Interviewer: An asparagine where a loop meets a helix marks the centre of this site on 4a-hydroxytetrahydrobiopterin dehydratase from Salinisphaeraceae. The binder is an antibody Fv, numbered sequentially along each chain.

The target sequence is: MTDLHEKQCQSCSADTPALNSGTVASYKAELSNRWTVVNDDTCLEGTFKFKDYYRTQAFVNAVAFIAHREDHHPDISFGYNKATIHLTTHAINALSDNDFICAAKIDRLLD

The starting design is: VH: QVQLVQSGAEVKKPGASVKVSCKASGYTFTEYDIHWVRQAPGQGLEWMGYIDPKDGRTKYNEKFKGKATMTSDTSASTAYMELSSLRSDDTAVYYCARGNYELFAFDYWGQGTTVTVSS VL: DIVMTQSPSTLSASVGDRVTITCKASQSVNKMLAWYQQKPGKAPKLLISDASKLQSGVPSRFSGSGSGTEFTLTISSLQPDDFATYFCQQDKFNPITFGQGTKLEIK

Modelled complex:
Amino acid sequence: MTDLHEKQCQSCSADTPALNSGTVASYKAELSNRWTVVNDDTCLEGTFKFKDYYRTQAFVNAVAFIAHREDHHPDISFGYNKATIHLTTHAINALSDNDFICAAKIDRLLD
Amino acid sequence: QVQLVQSGAEVKKPGASVKVSCKASGYTFTEYDIHWVRQAPGQGLEWMGYIDPKDGRTKYNEKFKGKATMTSDTSASTAYMELSSLRSDDTAVYYCARGNYELFAFDYWGQGTTVTVSS
Amino acid sequence: DIVMTQSPSTLSASVGDRVTITCKASQSVNKMLAWYQQKPGKAPKLLISDASKLQSGVPSRFSGSGSGTEFTLTISSLQPDDFATYFCQQDKFNPITFGQGTKLEIK
């Protein structure tokens, strides 16, 4: 089986089915503890802490690079030493494979 | 020994409602979801939705929103499904089933409850 | 909704035969697929989970294979108890959906 971080995001349309809760739980178990499922199982929220603003900004830029490459874009907020990443699939207003693929790639930035 | 025992057959007139029960035993009721599945006469299986007994959270197939209401009573280890505004095409066997996320399957099923709607 | 298409719809076979039932998903469901057996007047019974995992108490003549969009249930040597209707079910997406069923009849 291919790990989530090794997969590529696929284009989504309104026809893409939402993942069920069992699938969400299975995929969540592959992610680091930085991620939680929120907003009635429609969003992944990742919380990341850093030593200083320089490292925080570097992380945010790396996330943006992944988002551009995968053509799947999280909402990102950050401050001095903390970044919060929100992943959802807007075309279906729910979680898709793409959200978990991106979350797993983001986790790999910190190993 | 895991067992799901459903309430008995019901005959109803159009416009009435019916509440089907599903009593669980042999496992910790709050650890698994209870799903409801419909089988119309001579037809296949159709998923209606589930309830998580731990917190009462439900998810419905859009086809059955407004028709079905799923509840549970953790003190009685019992799940319920109420069908409102019954029509003749609601005539079916209704199953409860235990959802097992580790298997991605329904590992135990109730015996089914026949609901007949006739004028 | 994910459409699960079984073939054949009806299968006639004799005791001792090897039979194969296929299930095709309209999109990949990974290995999140189950097979059920249903006899007339009875609830479905889980045979196979996770595409290929045999449930406890199910005879070893039953096996499942496949991933993604194509799946197979095989009975290696039919027994009289195996004449029933078989359903596949995907559990990756909501709504959860079942195949239309395959009725296995005695020849």
């Amino acid at each position: 089986m291919t790990d989530l971080h090794e997969k590529q995001c696929q284009s989504c349309s309104a026809d893409t089915p939402a993942l069920n809760s069992g699938t969400v739980a299975s995929y969540k178990a592959e992610l680091s503890n930085r991620w939680t499922v929120v907003n009635d199982d429609t969003c992944l929220e990742g919380t990341f802490k850093f030593k200083d603003y320089y490292r925080t900004q570097a992380f945010v830029n790396a996330v943006a690079f992944i988002a551009h490459r995968e053509d799947h874009h999280p909402d990102i907020s950050f401050g001095y030493n903390k970044a919060t990443i929100h992943l959802t699939t807007h075309a279906i207003n729910a979680l898709s494979d793409n959200d978990f693929i991106c979350a797993a790639k983001i986790d790999r930035l910190l190993d | 020994q895991v067992q799901l025992v459903q309430s008995g057959a019901e005959v109803k007139k159009p416009g009435a409602s019916v509440k089907v029960s599903c009593k669980a035993s042999g496992y910790t009721f709050t650890e698994y979801d209870i799903h409801w599945v419909r089988q119309a006469p001579g037809q296949g299986l159709e998923w209606m939705g589930y309830i998580d007994p731990k917190d009462g959270r439900t998810k419905y197939n859009e086809k059955f929103k407004g028709k079905a209401t799923m509840t549970s009573d953790t003190s009685a280890s019992t799940a319920y499904m109420e069908l409102s505004s019954l029509r003749s095409d609601d005539t079916a066997v209704y199953y409860c089933a235990r959802g097992n996320y580790e298997l991605f399957a329904f590992d135990y099923w109730g015996q089914g409850t026949t609901v007949t709607v006739s004028s | 909704d994910i459409v699960m298409t079984q073939s054949p719809s009806t299968l006639s076979a004799s005791v001792g035969d090897r039979v194969t039932i296929t299930c095709k998903a309209s999109q990949s469901v990974n290995k999140m697929l189950a097979w059920y057996q249903q006899k007339p007047g009875k609830a479905p019974k889980l045979l196979i989970s996770d595409a290929s995992k045999l449930q406890s108490g199910v005879p070893s003549r039953f096996s499942g294979s496949g991933s993604g969009t194509e799946f197979t249930l095989t009975i290696s040597s039919l027994q009289p108890d195996d004449f029933a209707t078989y359903f596949c079910q995907q559990d990756k997406f909501n709504p959860i959906t079942f195949g239309q069923g395959t009725k296995l009849e005695i020849k």

How do they meet?

Designer: Every structure and binding effect here is predicted, and none is measured. That asparagine, target Asn20, lies against light CDR-L3, as does the target loop from Pro17 to Leu19. The helix that follows, including target Ser21 to Tyr27, meets both chains. Target Asp40 and Asp41 pair with heavy Arg57, and target Asp97 faces the light chain. Each variant is compared with the template, the best design so far.

Interviewer: Light Lys92 in CDR-L3 rests against target Leu19, makes backbone hydrogen bonds with Asn20 and Thr23, and forms a salt bridge with Asp97. What does light Lys92→Arg do?

Designer: Predicted affinity falls sharply, and the antibody can no longer be placed reliably on the target. Arginine keeps the positive charge, so I infer that its longer, broader side chain fits poorly here.

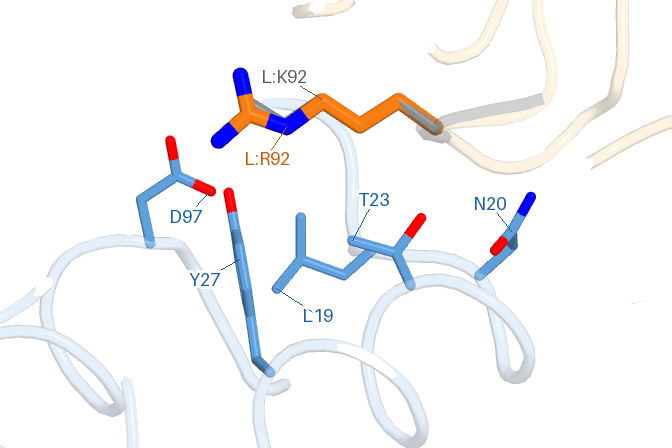
Light Lys92→Arg is laid onto the template's pose, with the old side chain gray, the new one orange, and target residues including Leu19 and Asp97 blue. Each close-up shows one of several predicted models, with close polar atoms joined by dashes; the text goes by what most predictions agree on, which may be fewer bonds.

Interviewer: Heavy Tyr101 in CDR-H3 only grazes target Gly22. What about heavy Tyr101→Ser?

Designer: Predicted affinity rises, and this variant becomes the template. Serine has no lasting contact with the target, so no new interaction explains the gain. Perhaps the bulky ring costs more to accommodate than it gives back.

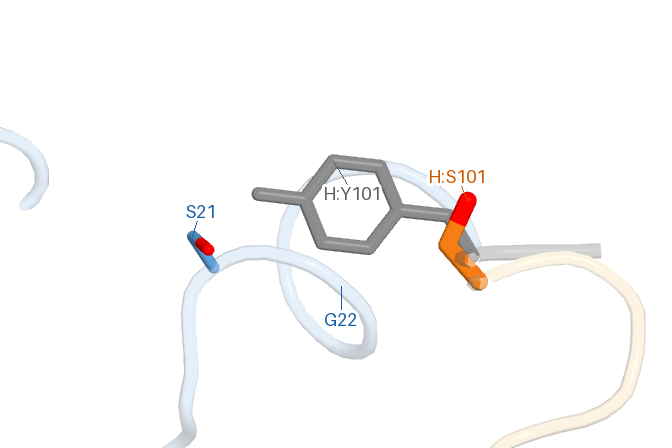
Heavy Tyr101→Ser is shown with target Ser21 and Gly22.

Interviewer: Light Phe93 in CDR-L3 lies against target Pro17 and Leu19. How does light Phe93→Trp fare?

Designer: There is a large fall in predicted affinity, with no dependable model of the complex. Proline and leucine offer a nonpolar surface that suits an aromatic ring, but tryptophan's fused rings may be too big for the space.

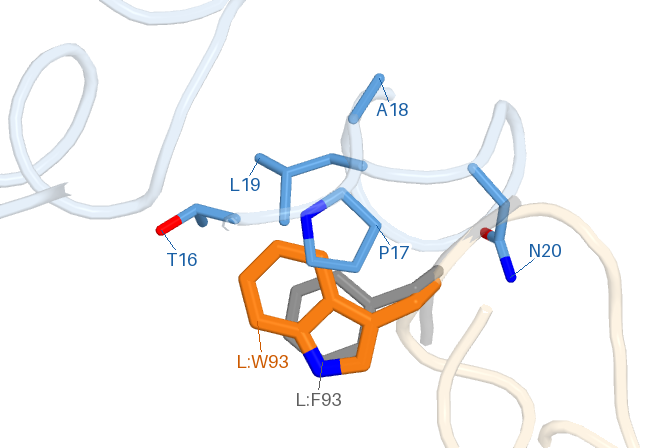
Light Phe93→Trp appears beside the target stretch from Thr16 to Asn20.

Interviewer: Next door, light Asn94 shares a backbone hydrogen bond with target Ala18 and leans on Asn20. What follows from light Asn94→Asp?

Designer: Predicted affinity holds about level, and the template keeps asparagine. Aspartate makes the same contacts, probably because it has a similar shape and the hydrogen bond uses only main-chain atoms.

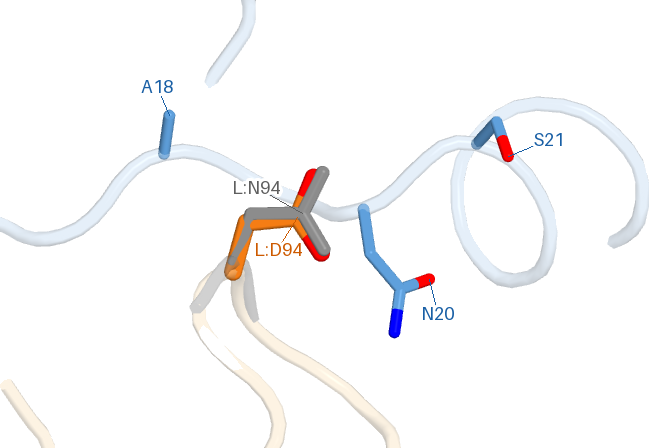
Light Asn94→Asp is drawn with target Ala18, Asn20 and Ser21.

Interviewer: Light Asp91, also in CDR-L3, has both backbone and side-chain hydrogen bonding with target Asn20. What happens with light Asp91→Gly?

Designer: The mutation raises predicted affinity and joins heavy Ser101 in the template. Only the backbone bond remains. Stripping water from a carboxylate is costly, and the side-chain bond may not repay that cost. Glycine might also let the loop settle more comfortably.

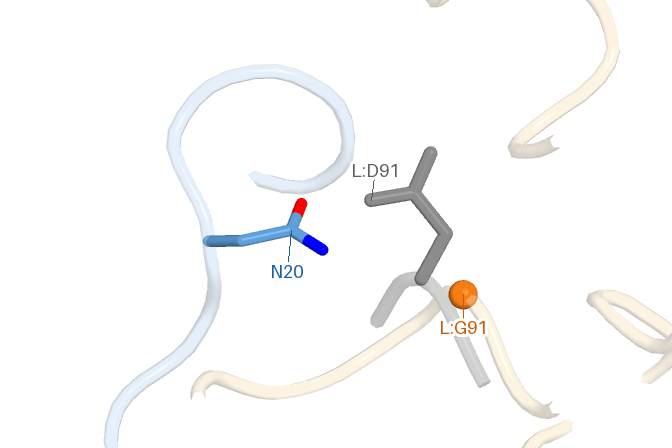
Light Asp91→Gly is shown next to target Asn20.

Interviewer: In this template, light Lys92 still contacts target Leu19, Asn20, Thr23 and Asp97. And light Lys92→Asn?

Designer: Predicted affinity falls steeply, and the binding arrangement becomes uncertain. Short, neutral asparagine cannot form the salt bridge and probably covers less of target Leu19.

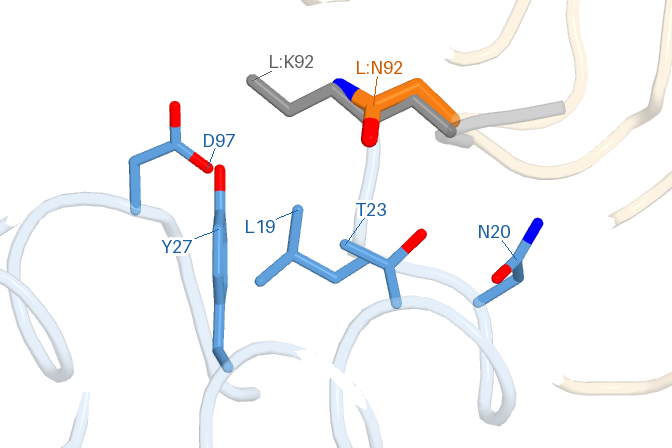
Light Lys92→Asn is overlaid on the template's pose near target Leu19, Asn20 and Asp97.

Interviewer: Over in CDR-L1, light Asn30 hydrogen-bonds to target Tyr27. What is the effect of light Asn30→Asp?

Designer: Little changes in predicted affinity, so asparagine stays. Aspartate keeps the hydrogen bond while bringing a negative charge near target Asp97. Any repulsion seems to be small or offset by that bond.

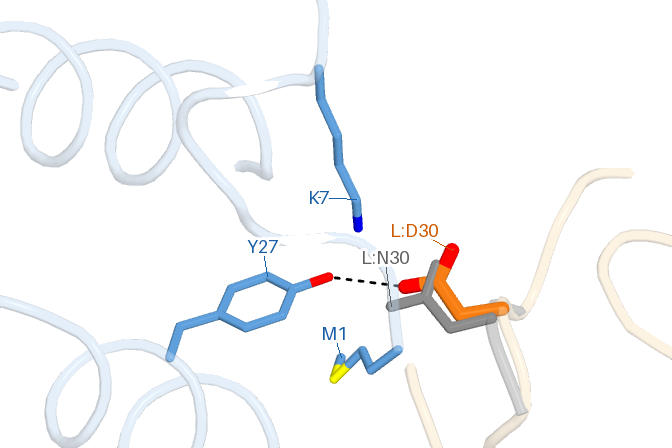
Light Asn30→Asp appears with target Met1, Lys7 and Tyr27.

Interviewer: Light Lys92→Tyr replaces the side chain that spans target Leu19 and Asp97. How does that come out?

Designer: Predicted affinity falls a long way, and no trustworthy placement emerges. A ring could in principle cover leucine, but tyrosine is rigid and uncharged, so it is likely a poor substitute for a flexible chain with a positive tip.

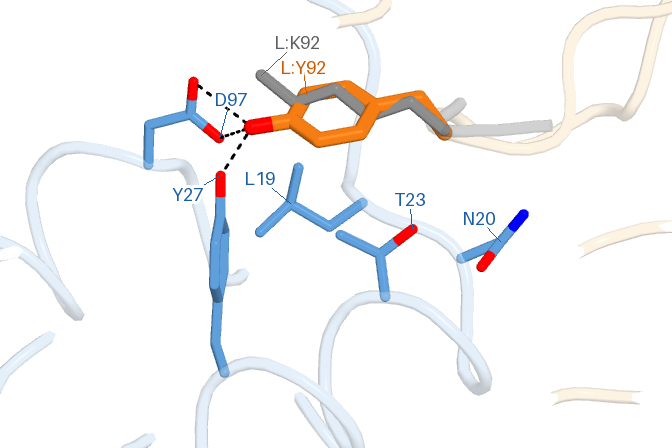
Light Lys92→Tyr is shown among target Leu19, Thr23, Tyr27 and Asp97.

Interviewer: And light Phe93→Tyr, on the ring that covers target Pro17 and Leu19?

Designer: Predicted affinity is essentially unchanged, and phenylalanine is retained. Tyrosine sits against the same residues. Unlike tryptophan, it preserves the single six-membered ring, and there appears to be room for its hydroxyl.

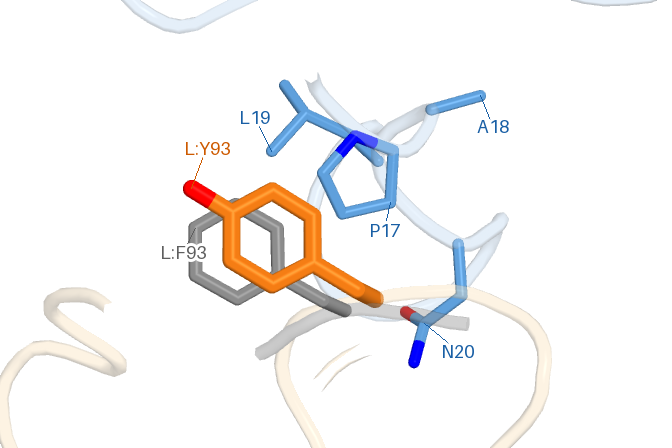
Light Phe93→Tyr is drawn against the target loop from Pro17 to Asn20.

Interviewer: Heavy Ser101 just brushes target Gly22 in the current template. What does heavy Ser101→Met give?

Designer: About the same predicted affinity, so serine stays. Methionine does settle against target Gly22, where the lack of a side chain leaves the helix backbone accessible. That extra contact alone seems to be worth little.

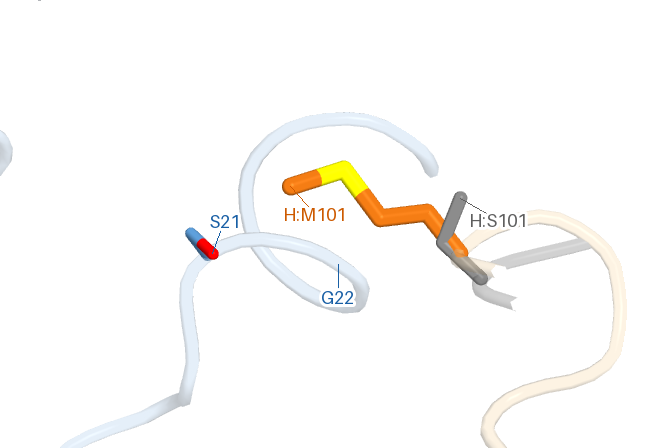
Heavy Ser101→Met appears beside target Ser21 and Gly22.

Interviewer: Farther along CDR-H3, heavy Phe104 presses on target Ser26. What about heavy Phe104→Asn?

Designer: This variant falls far below the template in predicted affinity. Asparagine only skims target Gly22 and Thr23, and a hydrogen bond gained between heavy Tyr50 and target Ser21 does not compensate. The likely loss is the ring's broad contact with the helix, which a small polar group cannot reproduce.

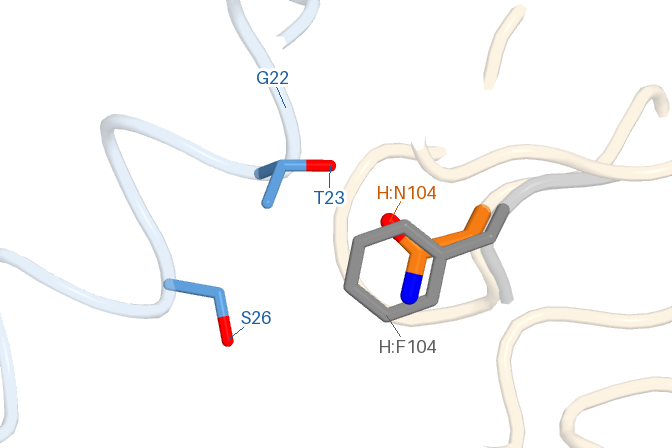
Heavy Phe104→Asn is shown with target Gly22, Thr23 and Ser26.

Interviewer: In the template itself, heavy Tyr50 of CDR-H2 hardly reaches target Ser21. How does heavy Tyr50→Asn compare?

Designer: Predicted affinity stays roughly where it is, and tyrosine is kept. Asparagine has no persistent target contact, and light Gln27 also loses its contact with target Pro17. I infer that neither interaction contributes much.

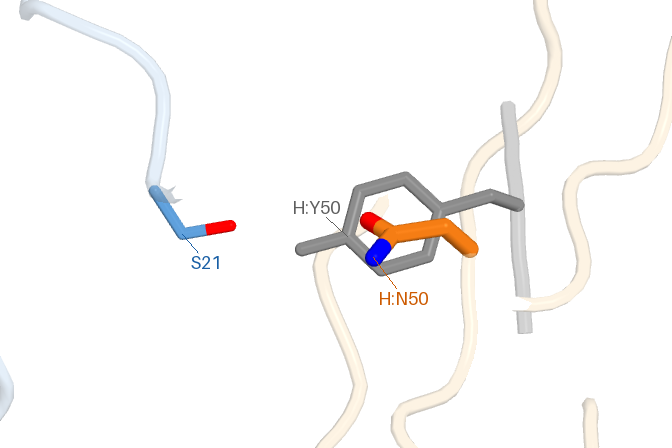
Heavy Tyr50→Asn is drawn with target Ser21.

Interviewer: Light Phe93→Leu changes the side chain lying on target Pro17 and Leu19. What is the result?

Designer: A steep fall in predicted affinity, with the complex left poorly defined. Leucine is hydrophobic too, so that property is apparently insufficient. With tyrosine tolerated and tryptophan disfavored, this patch seems to need a flat ring of about phenylalanine's size.

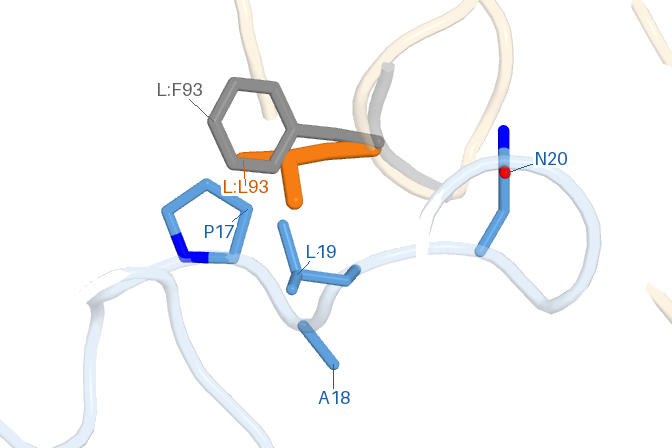
Light Phe93→Leu is superimposed on the template's pose beside target Pro17 and Leu19.

Interviewer: What happens with light Lys92→Ser, where lysine has backbone bonds with target Asn20 and Thr23 alongside its Leu19 and Asp97 contacts?

Designer: Predicted affinity falls heavily, and the antibody has no reliable position. Serine offers the same main-chain atoms, which suggests that those bonds cannot hold the loop in place without the lysine side chain.

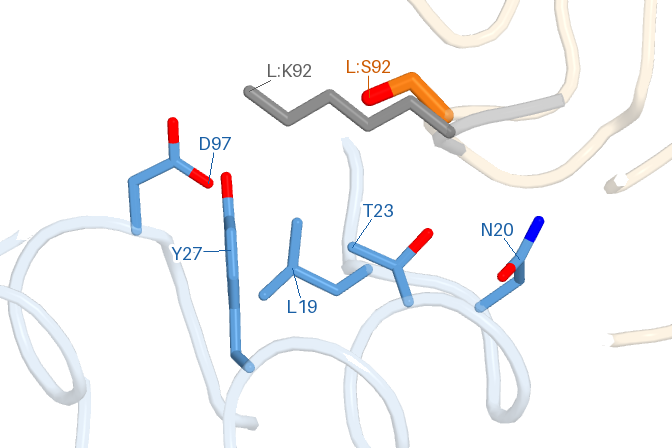
Light Lys92→Ser is laid onto the template's pose near target Asn20, Thr23 and Asp97.

Interviewer: And light Lys92→Glu, at that same contact with target Leu19 and Asp97?

Designer: Again predicted affinity falls sharply, without a credible bound structure. Glutamate would put a negative charge by target Asp97, plausibly turning attraction into repulsion. Neutral replacements also fare badly, though, so losing lysine may be explanation enough.

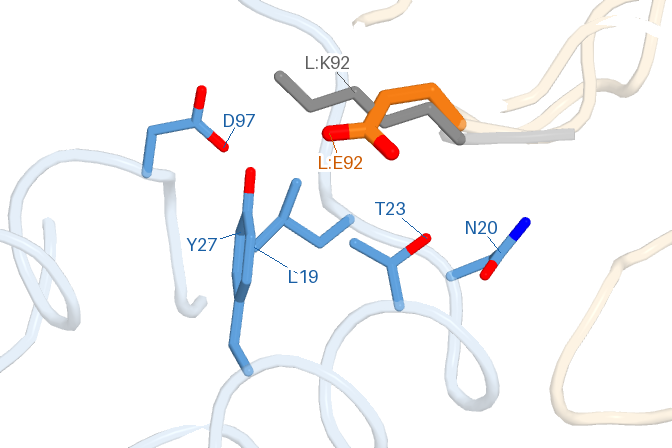
Light Lys92→Glu is overlaid on the template's pose with target Leu19, Tyr27 and Asp97.

Interviewer: How about light Lys92→Gln, where lysine runs along target Leu19 toward Asp97?

Designer: The fall in predicted affinity is large here too, and the contacts cannot be assigned with confidence. Glutamine has much of lysine's reach but no charge, while arginine has the charge in another shape. Together they suggest that this position needs both charge and fit.

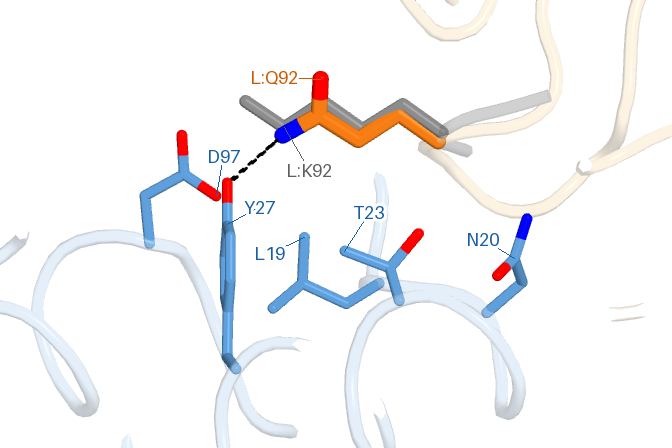
Light Lys92→Gln is shown among target Leu19, Asn20 and Asp97.

Interviewer: Heavy Asn100 in CDR-H3 makes no consistent contact with the target. What does heavy Asn100→Asp do?

Designer: Predicted affinity falls, so asparagine remains. Aspartate makes no consistent contact either. Elsewhere, heavy Tyr50 gains a hydrogen bond to target Ser21, and light Gln27 comes away from target Pro17. These shifts do not clearly explain the result, though the new charge might disturb the loop.

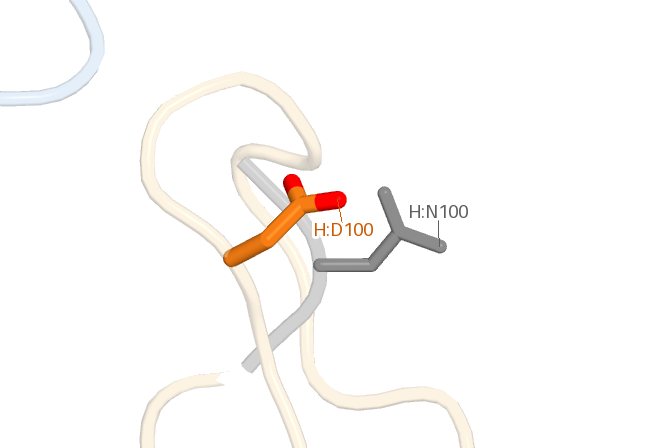
Heavy Asn100→Asp is shown with no target residue near enough to draw.

Interviewer: Beside it, heavy Ser101 has its glancing contact with target Gly22. What comes of heavy Ser101→Lys?

Designer: Predicted affinity rises, and lysine enters the template. It lies against target Gly22, but methionine does so without benefit, so the positive charge may be the difference. A flexible chain could avoid tyrosine's bulk while its tip stays in water or responds to the target's acidic residues. No salt bridge from this lysine appears, so that remains an inference.

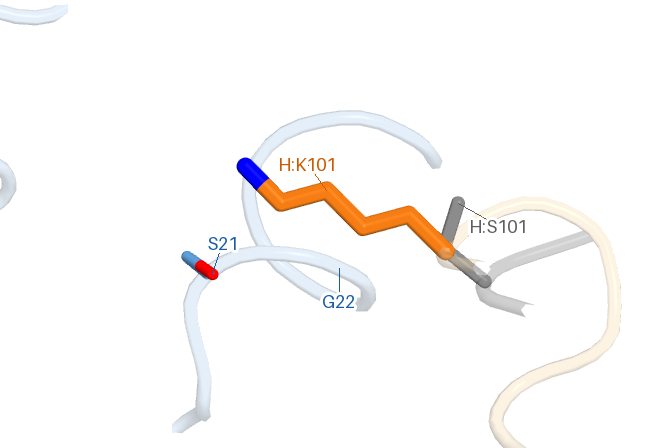
Heavy Ser101→Lys appears with target Ser21 and Gly22.

Interviewer: Which design is best overall?

Designer: The one carrying heavy Tyr101→Lys + light Asp91→Gly, with the heavy mutation reached by way of serine. Its predicted affinity is far above that of the starting design, and its interface is modelled with confidence.

Its sequence is: VH: QVQLVQSGAEVKKPGASVKVSCKASGYTFTEYDIHWVRQAPGQGLEWMGYIDPKDGRTKYNEKFKGKATMTSDTSASTAYMELSSLRSDDTAVYYCARGNKELFAFDYWGQGTTVTVSS VL: DIVMTQSPSTLSASVGDRVTITCKASQSVNKMLAWYQQKPGKAPKLLISDASKLQSGVPSRFSGSGSGTEFTLTISSLQPDDFATYFCQQGKFNPITFGQGTKLEIK

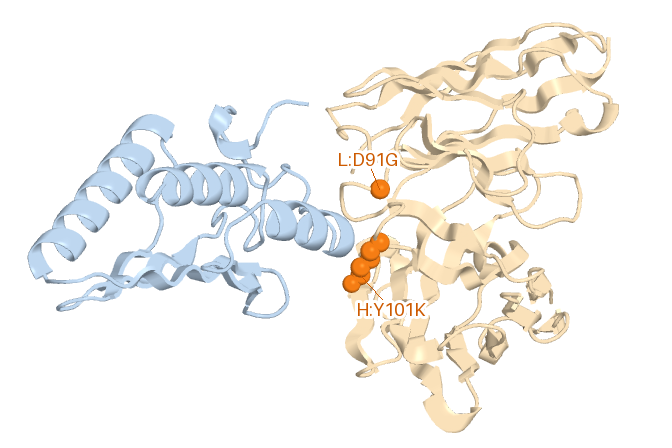
The whole final complex shows the target in pale blue and the binder in pale orange, with orange spheres marking heavy Tyr101→Lys + light Asp91→Gly.

Interviewer: So what does this target want from a binder?

Designer: The predictions favor a light CDR-L3 that lies along target Ala18 and Asn20 through backbone hydrogen bonds. Light position 92 needs lysine, covering target Leu19 and reaching Asp97. Light position 93 needs phenylalanine or tyrosine over target Pro17 and Leu19. On the helix, heavy Phe104 supplies a broad ring against target Gly22 and Ser26. Around that core, they favor glycine over aspartate at light 91, and lysine at heavy 101.

They tolerate aspartate at light 30 or 94 and asparagine at heavy 50, without gain. Heavy Arg57 keeps its salt bridge to target Asp40, but no variant tests its worth. They argue against replacing light Lys92, even with arginine, putting tryptophan or leucine at light 93, shrinking heavy Phe104 to asparagine, or placing aspartate at heavy 100.